Mutating a minibinder against RsbW

The target is the anti-sigma B factor RsbW from Terrabacteria group bacterium ANGP1.

Target sequence: MVSGRAPRAPARRRTGQTAEAVEVTIPAKPEFISVARLTAATVAGRQGFSYDDVEDLKIAVSEACNALILAGTGGSPLALRFSLEPDTLEIRIETGGPGLELGPAASSDRKRLDEGRLGVFLMQCLVDGAEVRRSEQGRAELRLVKRRQRR

Starting binder: EPEYVAVLPGRNERGKRVRLRIRWRSEDEAEAEYLMDLIYRVDRRLGSAFTAERFVEVLRRIVEKLGLDIDFEVEIEELD

A model of the two together, with the target as the first chain:
């Protein structure tokens, strides 16, 4: 009867999918890091990040993936999730391996950073937040956050 | 007190070629040489991706995160 009358508004966001995401899974091999890097560039560019912020994110993602591969992934691929929020890009990178050690270098003791540790430091300097945690599946997860506005 | 200088090529925000000079003073020779080595390694890894101004900003954050108590001065000179 009236049950056949459909609304004219099919494109309604009733579920509030404001937390859109782009997911990419890459083999844990250096030659595939470019896929993650280009995805970061594309997503950040579409979200209105500045040229400098896009370059920062490309480098940070590349360094993150490289460091995770070097740490070992247990034979599993890297699973990346780019979460799109109004003024923030959140990037989660899940690994089957141990993940990364993040933190301020304790007193340097004049010890030289090897190239791997330098990469992790650069990554941390190019984003607004970086942390390691366990995903819902219990695997190591690196979380990177870049905010679009500068203050 | 000895003065140390790192000199790097680069480009400014207008795309012009520049010479970036980073200077600091230190009585701790090992720390000063560590910073010198760090500056050039960071430049090799990032220099082409950043303007000179961005490079300095990133370098200050790296020095801070490493806990180095070094206050350096920066000069960016355009080259013609």
């Amino acid at each position: 009867m009236v049950s056949g009358r459909a609304p004219r508004a099919p494109a309604r966001r009733r579920t509030g999918q404001t937390a859109e995401a782009v997911e990419v899974t890459i083999p844990a091999k250096p030659e595939f890091i470019s896929v993650a890097r280009l995805t970061a560039a594309t997503v950040a560019g579409r979200q209105g990040f500045s040229y400098d912020d896009v370059e920062d994110l490309k480098i940070a993602v590349s360094e993150a993936c490289n460091a995770l591969i070097l740490a070992g992934t247990g034979g599993s691929p890297l699973a990346l999730r780019f979460s799109l929020e109004p003024d923030t890009l959140e990037i989660r990178i899940e690994t089957g391996g141990p993940g990364l050690e993040l933190g301020p270098a304790a007193s340097s003791d004049r010890k030289r950073l090897d190239e791997g540790r330098l990469g992790v430091f650069l990554m941390q300097c190019l984003v607004d937040g970086a942390e390691v945690r366990r995903s819902e599946q219990g695997r190591a997860e690196l979380r990177l956050v870049k905010r679009r506005q500068r203050r | 007190e000895p003065e140390y200088v790192a000199v790097l090529p680069g480009r400014n925000e207008r795309g012009k070629r520049v010479r970036l000079r980073i200077r600091w003073r230190s009585e701790d020779e090992a720390e000063a040489e560590y910073l010198m080595d760090l500056i050039y390694r960071v430049d090799r890894r990032l220099g082409s991706a950043f303007t000179a101004e961005r490079f300095v900003e990133v370098l200050r954050r790296i020095v801070e995160k490493l806990g180095l108590d070094i206050d350096f001065e920066v000069e960016i000179e355009e080259l013609d």

All structures and binding outcomes here come from computation, not from experiment.

Round 1. The binder receives Arg41→Met/Arg54→Asp/Glu57→Arg. Arg41 engages the target's Leu113 backbone, Glu115 and Leu118, Arg54 pairs with target Asp56, and Glu57 has no stable partner. The mutations are predicted to improve binding, making this the current lead. In a shifted pose, Met41 lies against target Glu115 and Leu118, Asp54 pairs with target Arg37, and Arg57 forms salt bridges to target Asp52 and Asp56. Position 57 may be the better place for a positive charge facing this acidic patch.

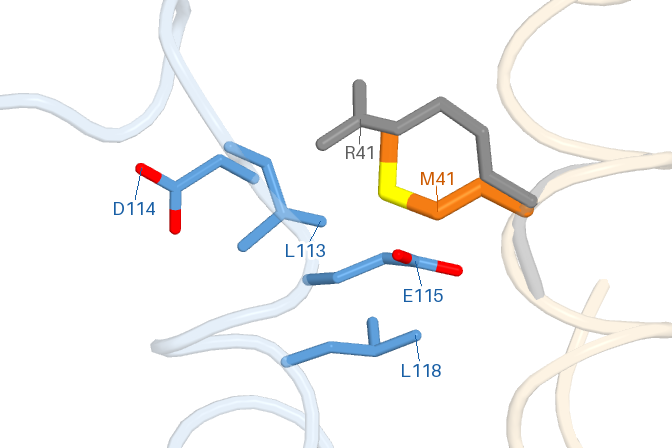
Arg41→Met by target Leu113, Glu115 and Leu118, with the old binder laid onto the new pose (old side chain gray, new orange, target blue). In every panel, a dashed line is a polar contact in that particular model; the text goes by what most predictions agree on, which may be fewer bonds.

Round 2. In Tyr34→Gln/Leu46→His/Ile62→Leu, Tyr34 rests on target Lys111, Leu46 grazes target Glu63 and Leu122, and Ile62 sits against target Phe121 and Leu122. The variant is a poorer predicted binder. Gln34 keeps a backbone hydrogen bond to target Lys111 but loses the packing, His46 hydrogen-bonds to target Glu63, and Leu62 trades target Leu122 for Leu118. The new polar contact may not repay the altered nonpolar fit.

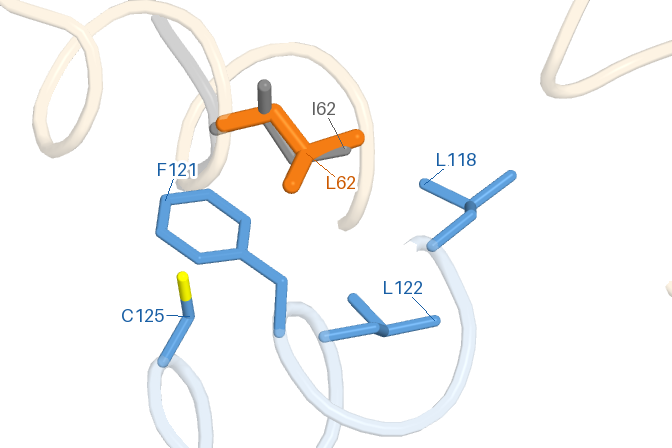
Ile62→Leu near target Leu118, Phe121 and Leu122.

Round 3. Asp54→Leu/Arg57→Lys/Leu66→Arg changes the partners of target Arg37, the Asp52 and Asp56 pair, and Phe121, respectively. This is expected to hurt badly. The binder cannot be placed reliably, so contacts offer no explanation, though a charge beside the target's phenyl ring is one suspect.

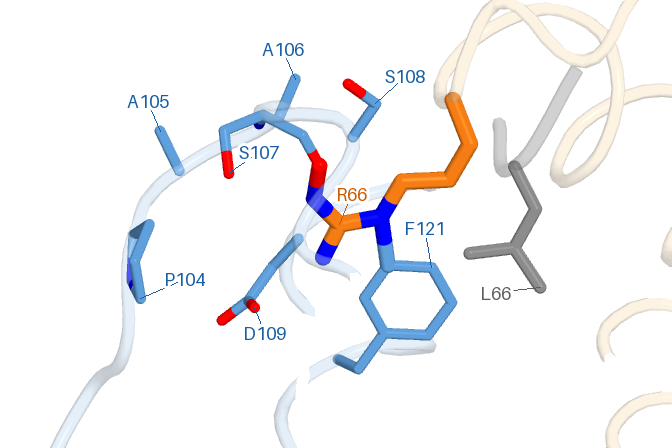
Leu66→Arg with target Phe121 and the stretch from Pro104 to Asp109.

Round 4. Next is Leu46→Ile/Lys65→Phe/Leu66→Thr. Leu46 only brushes the target, while Lys65 and Leu66 both meet target Phe121, and Lys65 also reaches Cys125. Predicted binding falls sharply. Ile46 stays marginal, Phe65 contacts target Ala106, Lys111 and Phe121, and Thr66 leaves Phe121 altogether. The new ring probably cannot make up for the lost leucine.

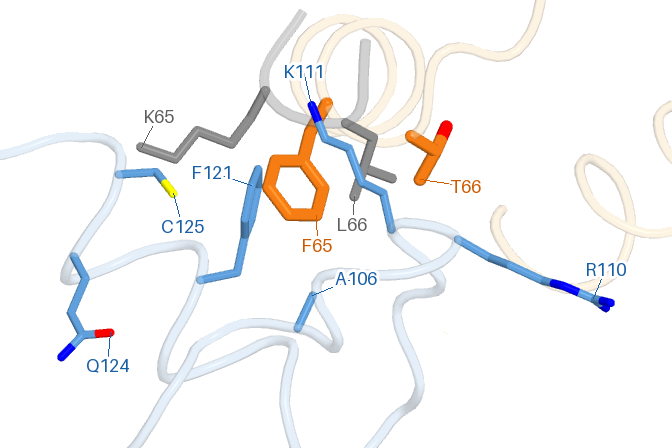
Lys65→Phe/Leu66→Thr among target Ala106, Lys111, Phe121 and Cys125.

Round 5. With Glu13→Arg/Ala30→Glu/Phe50→Leu, the binder gives up a glutamate close to target Glu55, an alanine with no lasting contact, and a ring on target Ile59, Ser62 and Glu63. The result is a better predicted binder and becomes the current lead. The pose moves: Arg13 meets target Tyr51 and pairs with Asp52, Leu50 keeps target Ile59, and the binder's Leu46 settles onto target Leu122. Glu30 has no partner here, and the binder's Asp54 loses its salt bridge. Relief of charge repulsion and a better seating could both contribute.

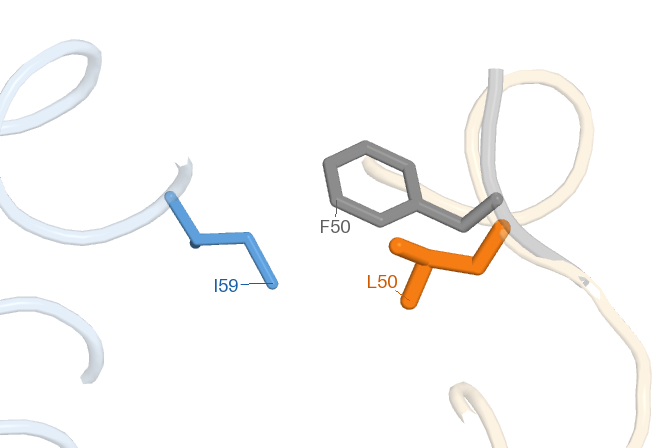
Phe50→Leu beside target Ile59, with the old binder laid onto the new pose.

Round 6. The mutations are Glu31→Leu/Asp54→Val/Ile62→Lys. Glu31 is free of the target, Asp54 lies near its Asp52 and Glu55, and Ile62 contacts its Phe121 and Leu122. They are predicted to impair binding severely. The binder shifts, Leu31 finds target Arg110 and Val54 finds Ile59, but Lys62 retains only Phe121, and the binder's Arg45 loses its salt bridge to target Glu63. A charge in the hydrophobic patch is a likely culprit.

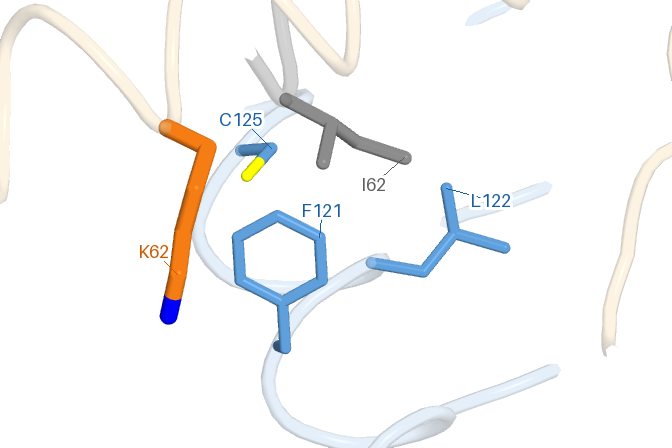
Ile62→Lys facing target Phe121, Leu122 and Cys125.

Round 7. Leu38→Ile/Leu46→Ala alters one residue that skims target Leu113 and another that lies on target Ile59 and Leu122. Predicted binding is essentially unchanged, and the current lead stays. Neither new side chain holds a contact, while the binder's Val58 picks up target Leu126. Bulk at 46 appears dispensable.

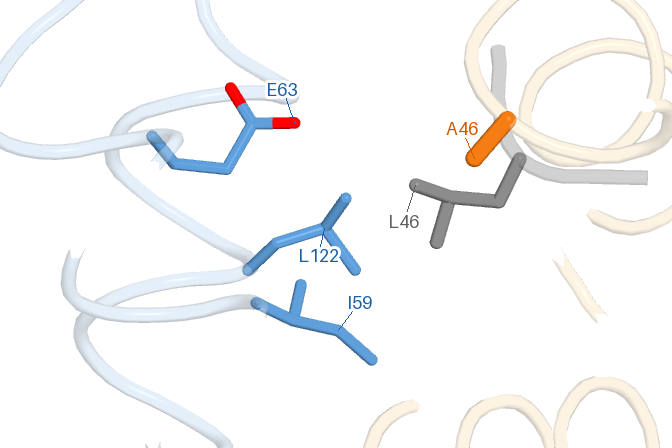
Leu46→Ala near target Ile59, Glu63 and Leu122.

Round 8. In Arg45→Ser/Gly67→Thr/Leu68→Phe, only Arg45 starts with steady contacts, a salt bridge to target Glu63 and packing on Leu118. The set is expected to hurt. Ser45 hardly reaches target Leu118, while Thr67 and Phe68 both engage target Arg110. These gains on a target loop seem worth less than the arginine.

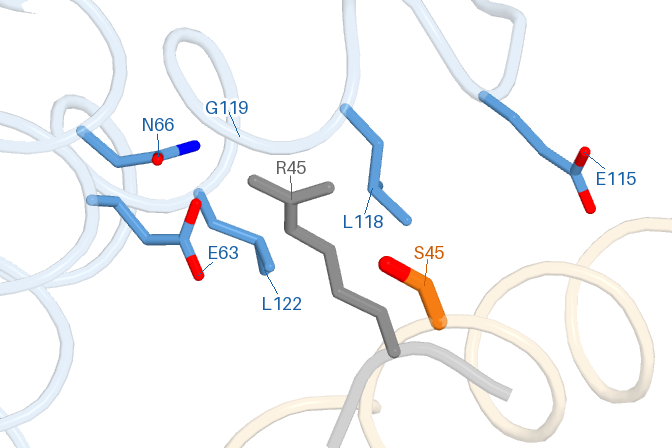
Arg45→Ser with target Glu63, Glu115, Leu118 and Leu122.

Round 9. Tyr34→Met/Met41→Glu/Leu66→Ile follows. Tyr34 skirts the target loop around Arg112, Met41 covers target Leu113 to Glu115 and Leu118, and Leu66 meets target Leu113 and Phe121. This is a much poorer predicted binder. Met34 and Glu41 make only glancing contact, and Ile66 keeps Phe121 alone. Target Leu113 is left largely uncovered, and its acidic neighbours probably disfavor a glutamate at 41.

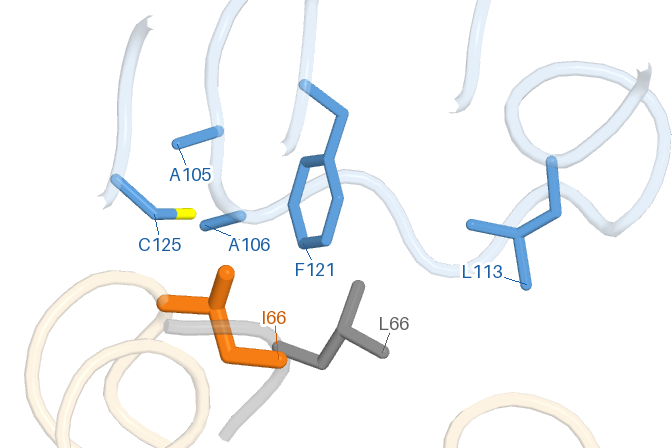
Leu66→Ile near target Leu113, Phe121 and Cys125.

Round 10. Arg13→Gln/Arg44→Gln/Lys65→Glu removes three positive charges. Arg13 engages target Tyr51 and Asp52, Arg44 grazes target Glu115, and Lys65 lies on target Phe121 and Cys125. The prediction hardly moves, so the current lead is kept. Gln13 loses the salt bridge, Gln44 remains peripheral, and Glu65 packs as the lysine did. None of these charges looks essential, so any benefit at 13 in round 5 may have come from losing the acid.

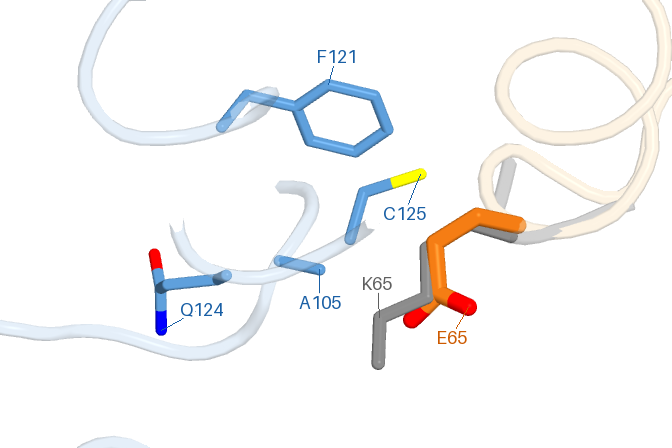
Lys65→Glu beside target Phe121, Gln124 and Cys125.

Round 11. Arg45→Leu/Asp54→Arg replaces the partner of target Glu63 and Leu118, along with the aspartate near target Asp52 and Glu55. The pair is predicted to impair binding greatly. Leu45 keeps the packing without the salt bridge. Arg54 pairs with target Asp52 and Asp56, but the binder's Arg13 lets go of target Tyr51 and Asp52. A further arginine may merely compete for acids already served, while target Glu63 loses its partner.

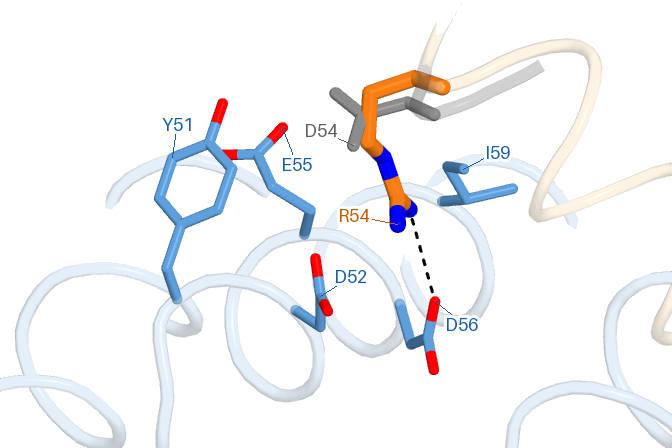
Asp54→Arg among target Tyr51, Asp52, Glu55 and Asp56.

Round 12. Glu31→Asp/Ile62→Val shortens two side chains, the first without a target partner and the second on target Phe121 and Leu122. This is expected to help, and the variant takes over as the current lead. Asp31 forms a salt bridge with target Arg112, Val62 keeps Phe121, and the binder's Leu66 adds target Lys111. The new charge pair, or a closer approach allowed by valine, could explain the gain.

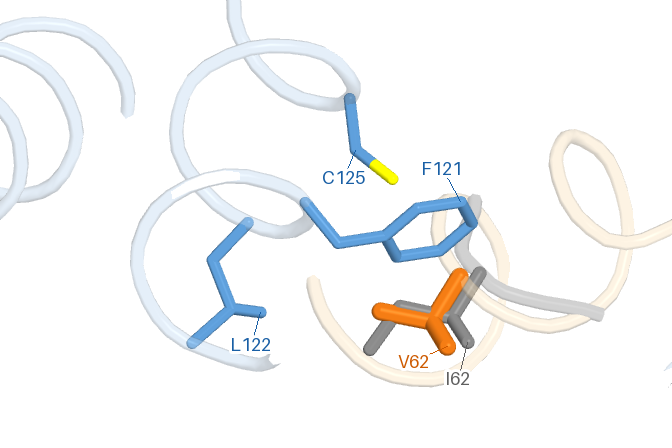
Ile62→Val against target Phe121, Leu122 and Cys125.

Round 13. Asp31→Glu/Val42→Ile/Asp54→Glu adds one carbon to each of three residues. Asp31 pairs with target Arg112, Val42 brushes target Leu118, and Asp54 sits near target Asp52 and Glu55. Predicted binding weakens. Ile42 packs on target Leu118 and Glu54 hydrogen-bonds to target Tyr51, though still close to Glu55. Glu31 loses Arg112 to the binder's Asp37, and the binder's Leu66 slips off target Lys111 and Leu113. The shorter side chains may seat that target loop better.

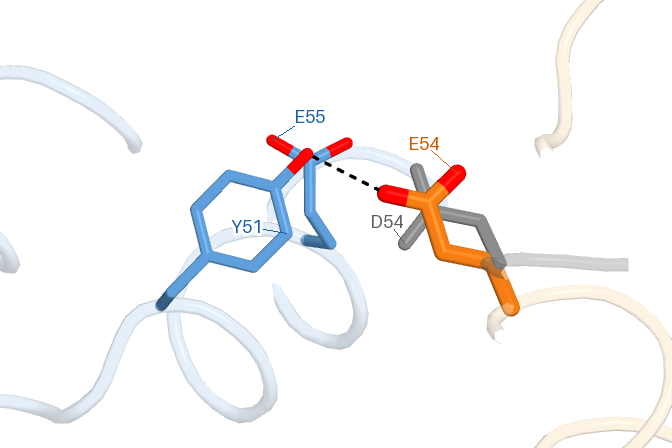
Asp54→Glu next to target Tyr51 and Glu55.

Round 14. Leu46→Phe/Leu66→Ile changes the leucine on target Ile59 and Leu122 and the one on target Lys111, Leu113 and Phe121. The pair is expected to hurt. Phe46 reaches target Glu63, Leu118 and Leu122, but Ile66 again holds only Phe121. Isoleucine's earlier branching probably costs it the target loop, and the ring may crowd the binder's Arg45, which loses its packing on target Glu63.

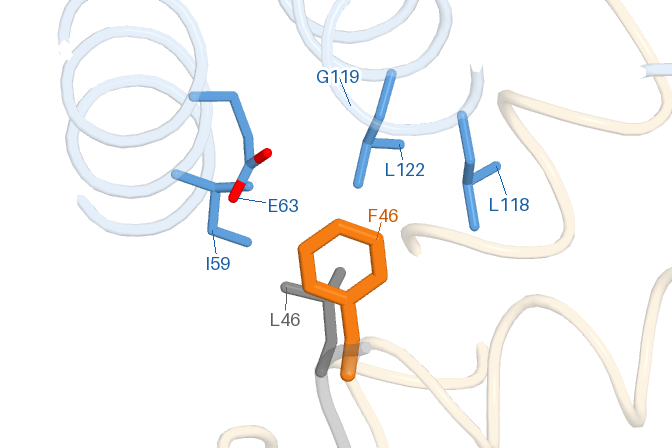
Leu46→Phe among target Ile59, Glu63, Leu118 and Leu122.

Round 15. Glu30→Tyr/Arg44→Tyr/Arg57→His replaces three residues that now form salt bridges, to target Arg110, Glu115, and Asp52 with Asp56, respectively. The variant is a far poorer predicted binder. Tyr30 packs and hydrogen-bonds along target Arg110 and Arg112, Tyr44 scarcely meets Glu115, and His57 offers Asp56 only a hydrogen bond. Since round 10 tolerated losing Arg44, the shorter, mostly neutral histidine is a plausible cause, though it is not tested alone.

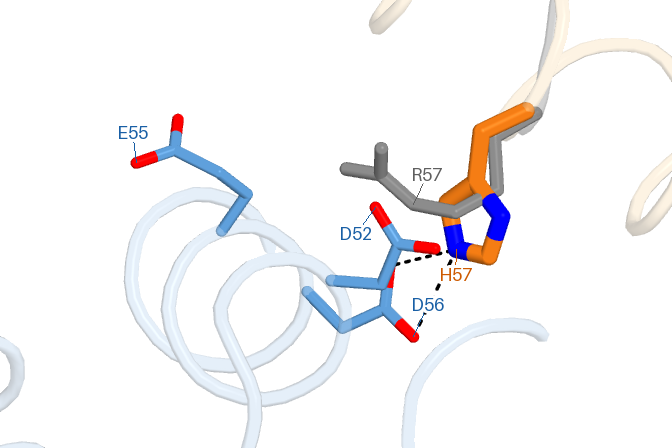
Arg57→His facing target Asp52, Glu55 and Asp56.

Round 16. In Met41→Arg/Arg45→Phe, both original residues rest on target Leu118, with Met41 also on Glu115 and Arg45 paired with Glu63. The mutations are predicted to impair binding markedly. The pose shifts, Arg41 only hydrogen-bonds to the target's Leu113 backbone, and Phe45 lies on target Leu118, Gly119 and Leu122. The binder's Arg13 and Asp31 lose their salt bridges too. Extra nonpolar contact at 45 seems a poor substitute for pairing with target Glu63.

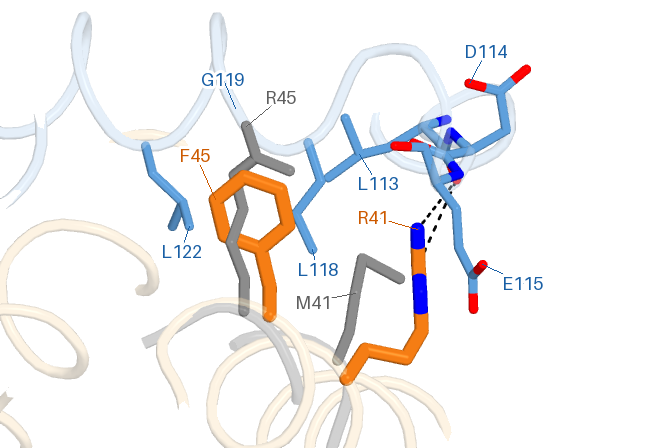
Met41→Arg/Arg45→Phe near target Leu113, Glu115, Leu118 and Leu122, with the old binder laid onto the new pose.

The best design is the lead from round 12, which carries the mutations of rounds 1, 5 and 12. It is a far better predicted binder than the starting design, with a confidently modelled interface.

Final binder: EPEYVAVLPGRNRRGKRVRLRIRWRSEDEEDAEYLMDLIYMVDRRLGSALTAEDFVRVLRRVVEKLGLDIDFEVEIEELD

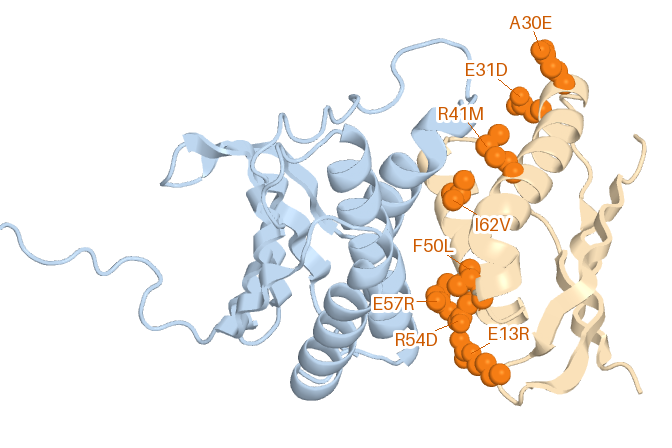
The whole final complex, with the target pale blue, the binder pale orange and the side chains that differ from the start as orange spheres.

The predictions favor a binder that covers the target's hydrophobic patch with moderately sized aliphatic side chains: Met41 on target Leu118, Leu50 on Ile59, Val58 on Leu126, Val62 on Phe121, and Leu66 on Leu113 and Phe121. Around this patch they favor complementary charges, chiefly Arg45 for target Glu63 and Arg57 for target Asp52 and Asp56, with Glu30 and Asp31 facing target Arg110 and Arg112. Binder positions 13, 44 and 65 accept other flexible polar residues, and 46 accepts alanine.

The predictions disfavor charges at binder positions 41, 62 and 66, and every variant that replaces Arg45, Arg57 or Leu66 fares worse. So does every variant that replaces Asp54, although its acidic surroundings do not explain why. Added aromatic rings never come with a predicted gain, even when they make new contacts. Because the mutations always arrive in groups, these preferences remain inferences, firmest where several rounds agree.